Student: A lone phenylalanine sits on a strand at this site, the only aromatic among its aliphatic, polar and charged residues. It belongs to an ArnR1-like winged helix-turn-helix domain-containing protein from Nitrososphaerota.

The target sequence is: MRTRDKYDIFSDILKAAGRRNVGSTIAEVTKEASLNPEQAKELIIDMLEIGLLEFNKEKTLKTTTKGWQFVRIYENLSEFIPISSKIDHMSVGAI

The starting nanobody is: EVQLVESGGGLVQPGGSLRLSCTASGMIGYIFAMGWYRQAPGNQRELAATINYNGRTDYADSVKGRFTISRDKNTVYLQMNSLKPEDTAVYYCHLDVFGNYVETLDYWGQGTQVTVSS

Backbone model:
């Protein structure tokens, strides 16, 4: 069973939340980032509190400017330094 | 169970002030937002003011500059200044929380009457 690093999961959540201009529901983000409900609640609350996500009055999550900066930096970092999901992909090759 | 206890409504003259408060108690969970909606006779319930988890506020245009929302833990306050007869309504406390699963839950107070009589 493959385990994503915490920041791989943050990146997946931020991409899922930012997929729709109007924002994504918590259910959509949970499904698209492959989270169970308990994992989703814990991580989404953490990310709201540090400002990577925001929750709007339409009951959707949106990726903040800070959240998109995180995704960009993290993707650039993974080009130079192995991270747990990239290591797993390198071990088994590309899918 | 979540319970909302509202106070601070009443009768006031135009130009006067009132301060509403609402305390949430019970097994609340993570609070996305607290605030007030209002409903005048013959109208639909409409937003008056909200404050969210990061302190961001949102006001109806009709109350902006006159109403100030604030929050201290599980209690939300609405300071209403320069009240007008048009502000006469039942004010309902609203609580929006992260539910047990991947959903949100809304809780509503019983409502408190605010009457501004000329």
């Amino acid at each position: 069973m493959r385990t994503r690093d915490k920041y791989d999961i943050f990146s997946d959540i931020l991409k899922a939340a930012g997929r729709r201009n109007v924002g994504s529901t918590i259910a959509e983000v949970t499904k698209e980032a492959s989270l169970n409900p308990e994992q989703a609640k814990e991580l989404i609350i953490d990310m709201l509190e540090i400002g990577l996500l925001e929750f709007n009055k339409e009951k959707t999550l949106k990726t903040t400017t800070k959240g998109w900066q995180f995704v960009r930096i993290y993707e650039n970092l993974s080009e130079f330094i192995p991270i747990s999901s990239k290591i797993d992909h390198m071990s088994v090759g590309a899918i | 169970e979540v319970q909302l206890v509202e106070s601070g409504g009443g009768l006031v003259q135009p130009g006067g002030s009132l301060r509403l408060s609402c305390t949430a108690s019970g097994m609340i969970g993570y609070i996305f937002a607290m605030g007030w909606y209002r409903q005048a006779p013959g109208n639909q319930r409409e937003l008056a003011a909200t404050i969210n988890y990061n302190g961001r506020t949102d006001y109806a245009d009709s109350v902006k500059g006159r109403f100030t929302i604030s929050r201290d833990k599980n209690t939300v306050y609405l300071q209403m200044n320069s009240l007008k007869p048009e502000d006469t309504a039942v004010y309902y406390c609203h609580l929006d929380v992260f539910g047990n699963y991947v959903e949100t839950l809304d809780y509503w107070g019983q409502g408190t009457q605010v009457t501004v009589s000329s």

How should I read the candidates?

Tutor: Every structure and every effect on binding here is computed, not measured. Each candidate is compared with the baseline, the best design so far. Numbering runs sequentially along each chain, without an antibody scheme.

Student: The first candidate combines F32T and D106N. In CDR1, Phe32 rests against the target's Ile26, Leu48 and Phe55; in CDR3, Asp106 forms a salt bridge with target Lys59. Is it true that these substitutions impair recognition?

Tutor: True, predicted recognition suffers badly, and no reliable pose emerges. Losing either the nonpolar bulk or the charge could be responsible.

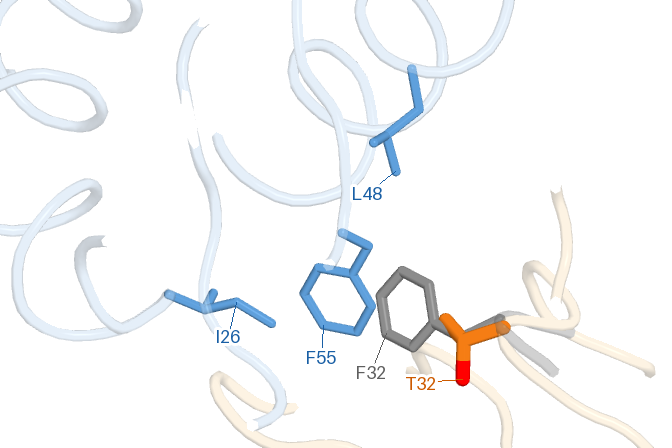
F32T beside target Ile26, Leu48 and Phe55, with the old side chain gray, the new one orange and target residues blue. Here and below, any dashes link polar atoms that lie close in one sampled model; the text counts only contacts that most of the models share.

Student: Val102 in CDR3 nestles among the target's Ile26, Ala27, Thr30 and Pro37. Does V102Q weaken or strengthen binding?

Tutor: It weakens predicted binding sharply, leaving the pose uncertain. Glutamine is probably too long and polar for this niche among the helices.

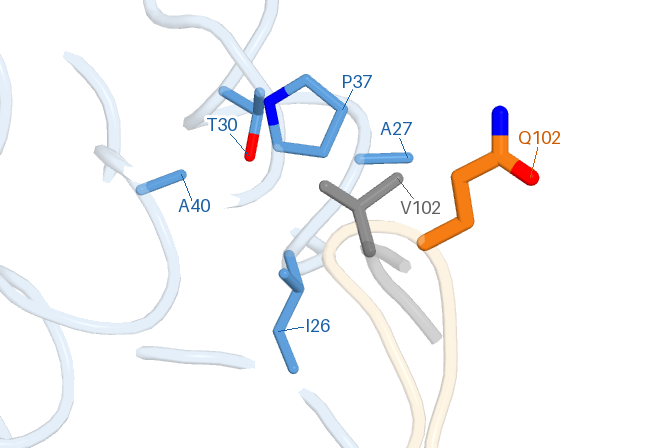
V102Q with target Ile26, Ala27, Thr30 and Pro37.

Student: Arg56 in CDR2 grazes target Glu54, while Phe98 in CDR3 lies against target Ile26, Lys41, Ile44 and Ile45. What is the net effect of R56Y with F98P?

Tutor: A large computed loss, with no dependable placement. Proline removes the aromatic ring and may distort the loop, though R56Y could contribute too.

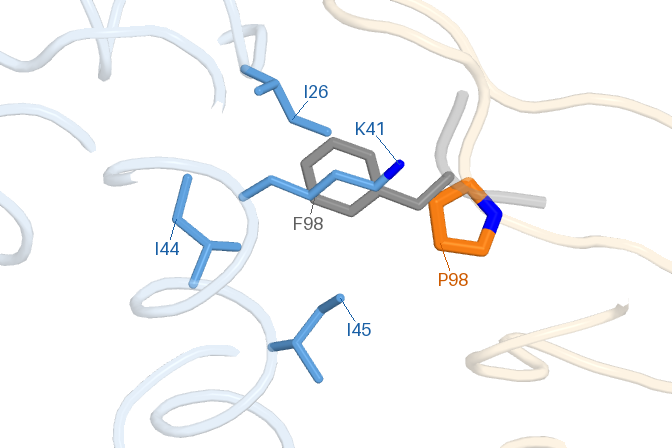
F98P with target Ile26, Lys41, Ile44 and Ile45.

Student: In CDR3, the backbone of Gly99 hydrogen-bonds to target Lys41, and Thr104 touches target Phe55. Do G99S and T104V together improve recognition?

Tutor: No, modelled recognition worsens. The pose is unresolved, and this pair alone cannot show which substitution is responsible.

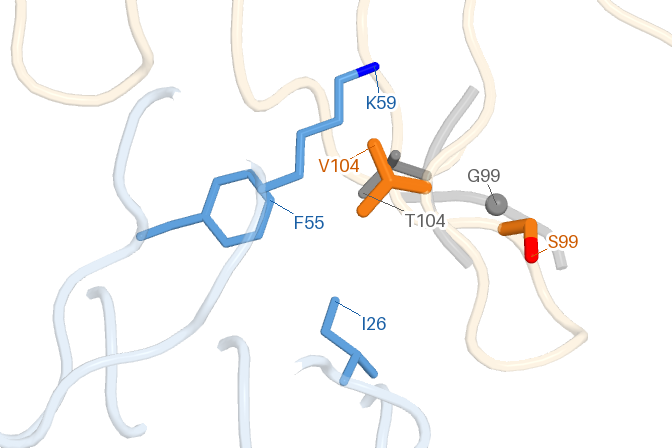
T104V and G99S with target Ile26, Phe55 and Lys59.

Student: F98D replaces the ring lying against the target's isoleucines and Lys41. Would that impair recognition?

Tutor: It would, severely, and the prediction settles on no clear complex. Burying a carboxylate among isoleucines is probably costly, even with a lysine nearby.

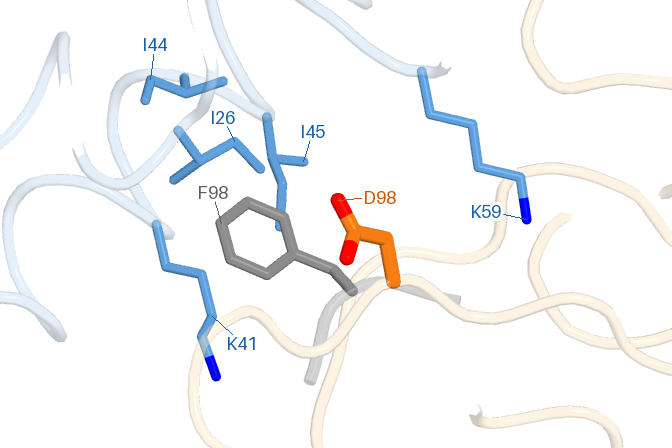
F98D with target Ile26, Lys41, Ile44, Ile45 and Lys59.

Student: Does F98Q, a neutral replacement for that same ring, weaken or strengthen binding?

Tutor: Expected binding is much weaker, again without a trustworthy pose. That suggests the trouble goes beyond charge to the loss of a broad nonpolar surface.

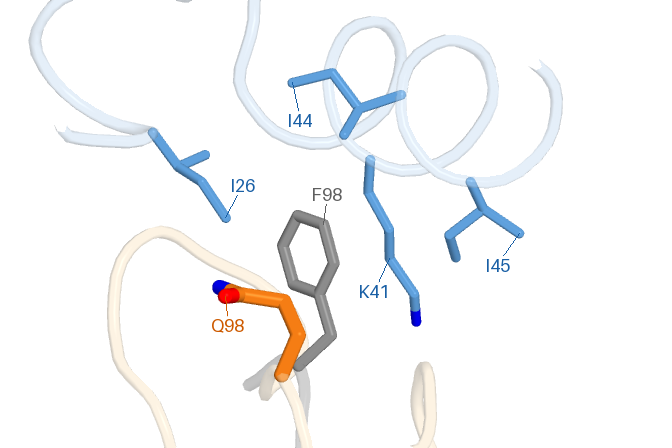
F98Q with target Ile26, Lys41, Ile44 and Ile45.

Student: Tyr53 in CDR2 touches target Leu48 and Phe55 and hydrogen-bonds to the latter's backbone. What is the net effect of Y53F?

Tutor: A large predicted loss, with no secure pose. Only the hydroxyl is removed, so its hydrogen bond seems important in this baseline.

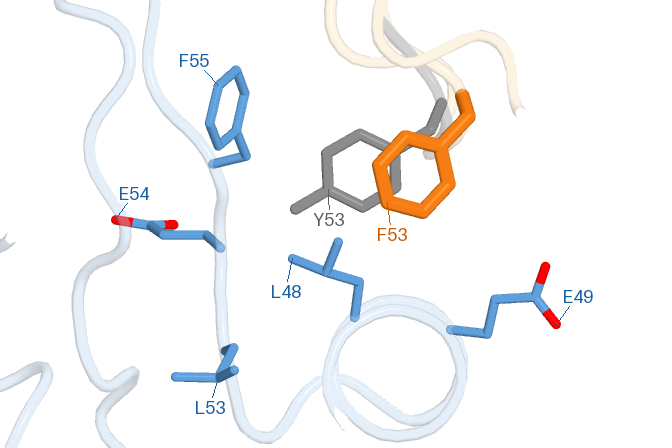
Y53F laid onto the earlier design's pose, with target Leu48, Glu49, Leu53, Glu54 and Phe55.

Student: Does D106Q, changing the aspartate paired with target Lys59, improve recognition?

Tutor: No, computed recognition is far worse, and the binder's placement is unclear. A neutral amide cannot keep the salt bridge, which probably helps hold this baseline in position.

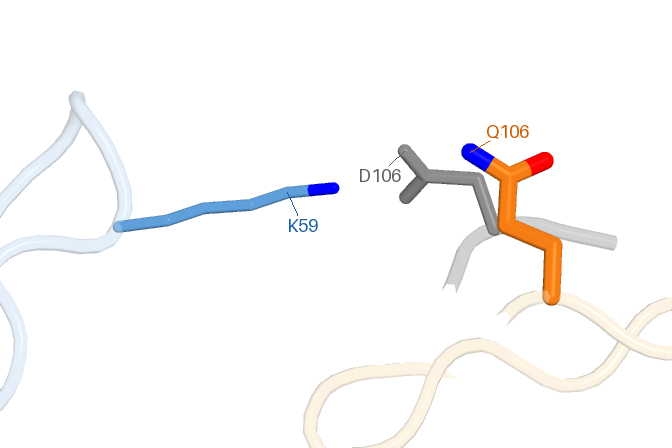
D106Q with target Lys59.

Student: Asn52 in CDR2 only brushes target Phe55, while Phe98 covers the target's isoleucine patch. Is it true that N52K with F98L impairs recognition?

Tutor: True, the predicted impairment is severe, with no convincing pose. Leucine may underfill the patch, or lysine may crowd the strand; the two effects cannot be separated.

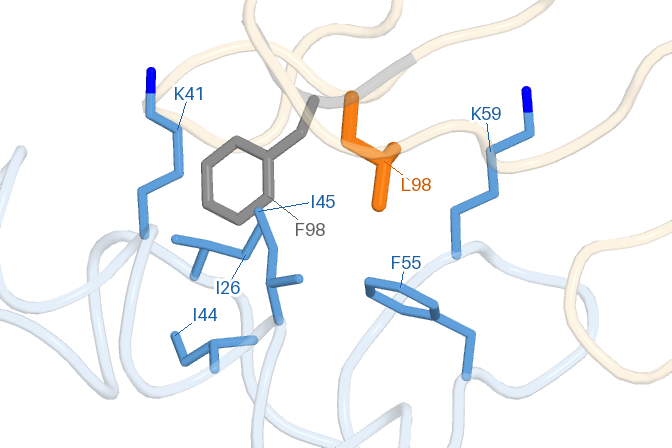
F98L with target Ile26, Lys41, Ile44 and Ile45.

Student: F32Y adds a hydroxyl to the ring touching target Ile26, Leu48 and Phe55. Is binding weaker or stronger?

Tutor: Much weaker in the prediction, which offers no reliable contacts. This greasy spot may lack room for the hydroxyl, or a partner to bond with it.

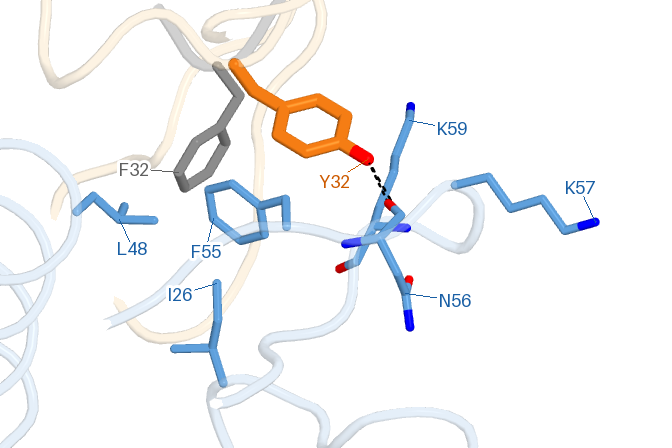
F32Y with target Ile26, Leu48, Phe55 and their neighbours.

Student: What is the net effect of T104V alone, at the threonine touching target Phe55?

Tutor: A net gain in predicted binding, so this becomes the baseline. Val104 keeps the Phe55 contact and also reaches target Lys59. Swapping a hydroxyl for a methyl probably suits the ring and the lysine's hydrocarbon stem. It also points to G99S as the liability in the earlier pair.

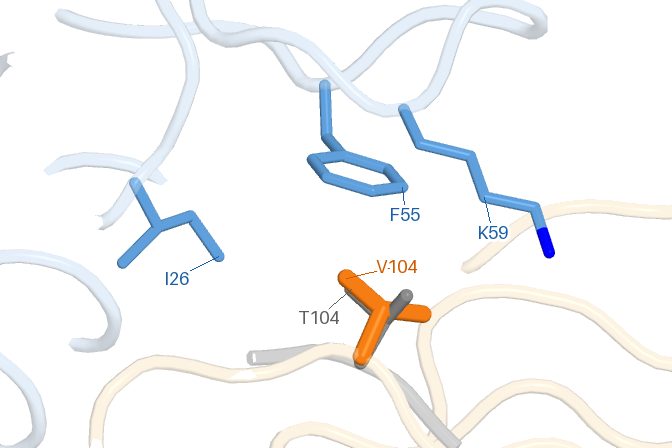
T104V with target Ile26, Phe55 and Lys59.

Student: Binder Tyr53 touches target Leu48 and bonds to Phe55, while binder Phe98 covers the isoleucines and has a backbone hydrogen bond with target Lys41. Do Y53I and F98Y together improve recognition?

Tutor: Yes, modelled recognition improves, and both join the baseline. Tyr98 keeps the ring's contacts and hydrogen-bonds to the backbone of target Lys41, while Ile53 has no stable partner. Binder Ala33 now meets target Phe55, and binder Asn52 and Asn54 bond to the target backbone at Phe55 and Leu48, respectively. Binder Asp58 loses its salt bridge to target Lys57, and Val104 its contact with Lys59.

The new backbone bonds may explain why losing the Tyr53 hydroxyl is tolerable here, unlike in Y53F. Neither substitution can take the credit alone.

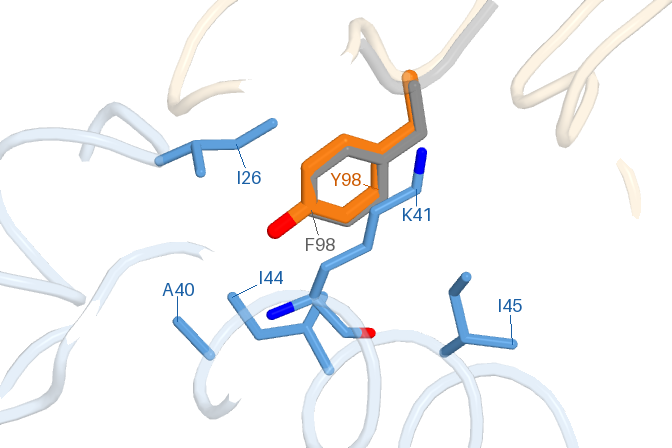
F98Y with target Ile26, Ala40, Lys41, Ile44 and Ile45.

Student: F32W enlarges the ring against target Ile26, Leu48 and Phe55, and V102L enlarges the valine against target Ile26, Ala27, Thr30 and Pro37. Would the pair impair recognition?

Tutor: Yes, computed recognition falls steeply, with no settled pose. Both residues remain hydrophobic, so crowding at one or both sites is a plausible cause.

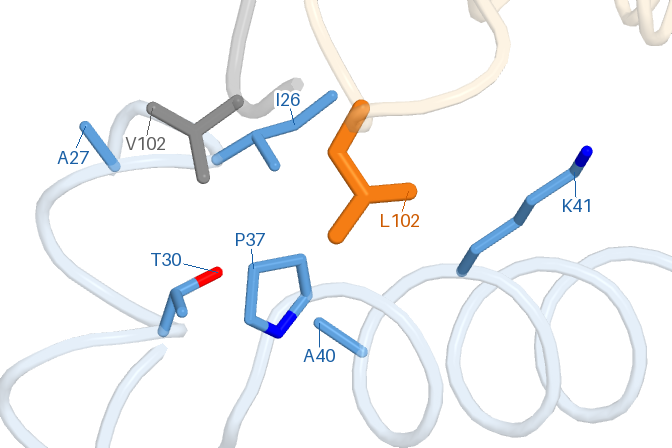
V102L with target Ile26, Ala27, Thr30 and Pro37.

Student: In CDR3, Tyr98 holds the target's isoleucines and Lys41, and Tyr101 leans on target Pro37. Does Y98T with Y101V weaken or strengthen binding?

Tutor: It greatly weakens expected binding, and the arrangement is uncertain. Short branched side chains probably cannot reach as far as the rings, though either change might dominate.

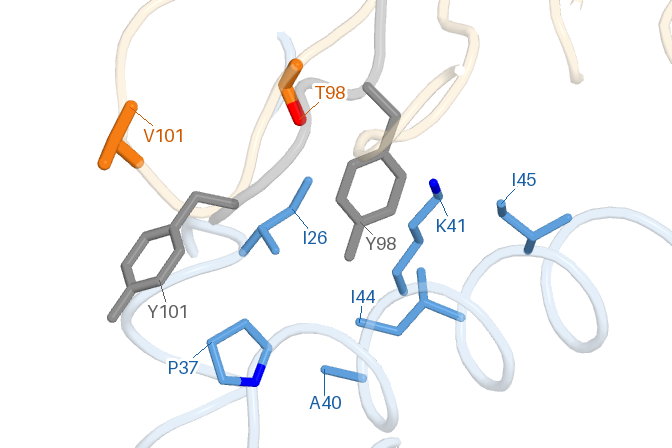
Y98T and Y101V with target Ile26, Pro37, Lys41, Ile44 and Ile45.

Student: What is the net effect of F32L, replacing the ring that meets target Ile26, Leu48 and Phe55?

Tutor: A predicted gain, and Leu32 is carried forward. It touches only Phe55, so the contacts alone don't explain the improvement. A smaller, still nonpolar side chain may simply fit more comfortably.

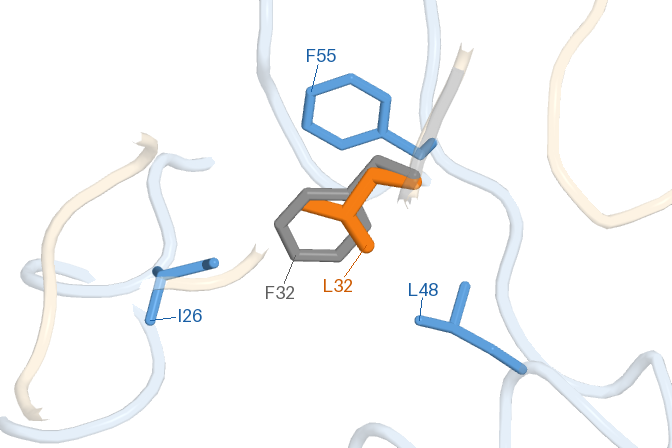
F32L with target Ile26, Leu48 and Phe55.

Student: With Leu32 on target Phe55, and Tyr98 on the target's isoleucines and Lys41, does L32Q plus Y98L improve recognition?

Tutor: No, modelled recognition is far poorer, without a credible pose. One substitution puts an amide in a nonpolar spot and the other removes a ring and its hydroxyl; either could hurt.

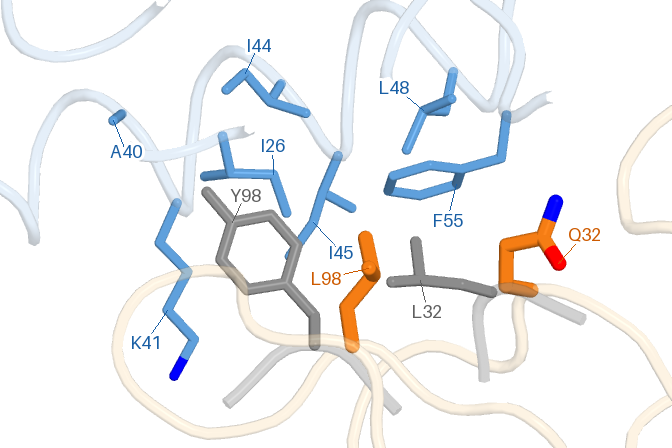
Y98L and L32Q with target Ile26, Lys41, Ile44, Ile45, Leu48 and Phe55.

Student: G99L adds a side chain where the binder's backbone bonds to target Lys41. Is it true that this impairs recognition?

Tutor: True, and the predicted drop is large. The backbone bond survives, but Tyr30 in CDR1 loses its packing and hydrogen bond with target Glu49 and picks up Lys41. Together with G99S, this suggests that the loop needs glycine's conformational freedom.

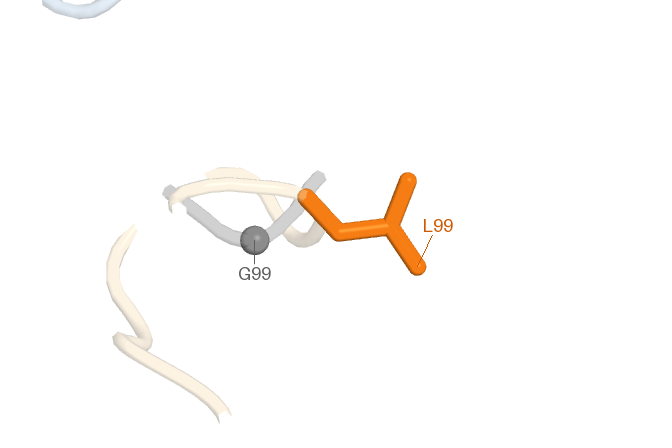
G99L, with no target residue close enough to be drawn.

Student: Does Y98T alone, removing the ring from target Ile26, Lys41, Ile44 and Ile45, weaken or strengthen binding?

Tutor: It weakens computed binding greatly. Thr98 touches only Lys41 and lacks the hydrogen bond. Binder Ile53 gains target Ile45 and Glu49, and binder Val104 gains target Ile26, but binder Tyr30 and Asp58 let go of target Glu49 and Lys57, respectively. The new contacts apparently cannot make up for the ring.

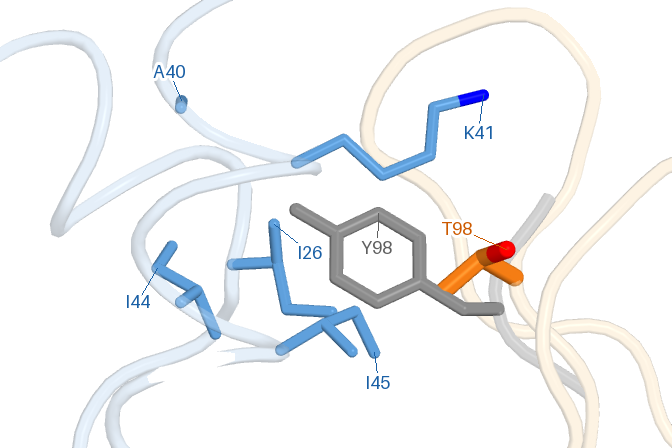
Y98T with target Ile26, Ala40, Lys41, Ile44 and Ile45.

Student: What is the net effect of Y98E, putting an acid where the tyrosine meets those isoleucines and Lys41?

Tutor: A large predicted loss, with no well-defined complex. As with aspartate, a charge seems poorly suited to this mostly nonpolar patch.

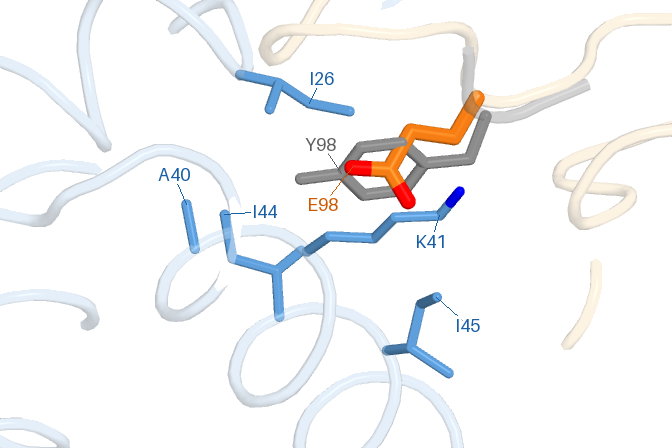
Y98E with target Ile26, Ala40, Lys41, Ile44 and Ile45.

Student: Which design comes out best overall?

Tutor: The one carrying F32L, Y53I, F98Y and T104V. It is predicted to bind far better than the starting nanobody, with a confidently modelled interface.

Its sequence is: EVQLVESGGGLVQPGGSLRLSCTASGMIGYILAMGWYRQAPGNQRELAATININGRTDYADSVKGRFTISRDKNTVYLQMNSLKPEDTAVYYCHLDVYGNYVEVLDYWGQGTQVTVSS

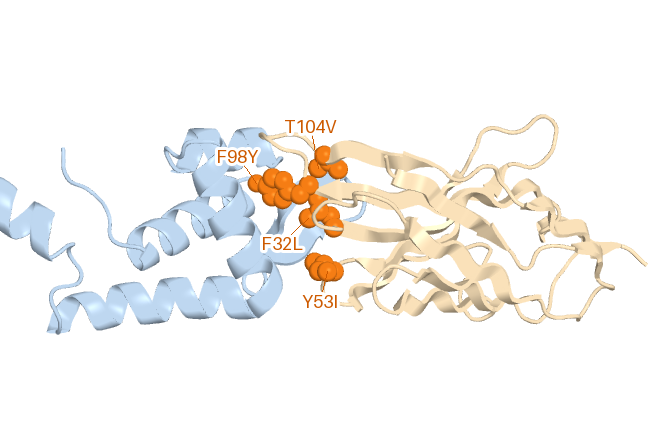
The whole final complex, with the target pale blue, the binder pale orange and side chains that differ from the start as orange spheres.

Student: So what does this target want from a binder?

Tutor: On the target's helices, the predictions favor an aromatic ring at binder position 98, covering Ile26, Ile44 and Ile45, with tyrosine also bonding to the Lys41 backbone. Nearby in the binder, they favor glycine at 99 and a compact valine at 102. The best design also keeps Tyr101 on target Pro37 and Tyr30 on target Ile45 and Glu49.

Around target Phe55, they favor modest nonpolar side chains, the binder's Leu32 and Val104, along with hydrogen bonds from CDR2 to the target backbone, supplied here by Asn52 and Asn54. Target Lys59 pairs with binder Asp96. Asp106 also seems worth keeping, since replacing it hurts the starting design, although its salt bridge is absent from the final interface.

The predictions disfavor small, aliphatic or charged replacements at 98, polar or bulkier residues at 32 and 102, a side chain at 99, and losing the hydrogen bond to the target's Phe55 backbone with nothing to replace it.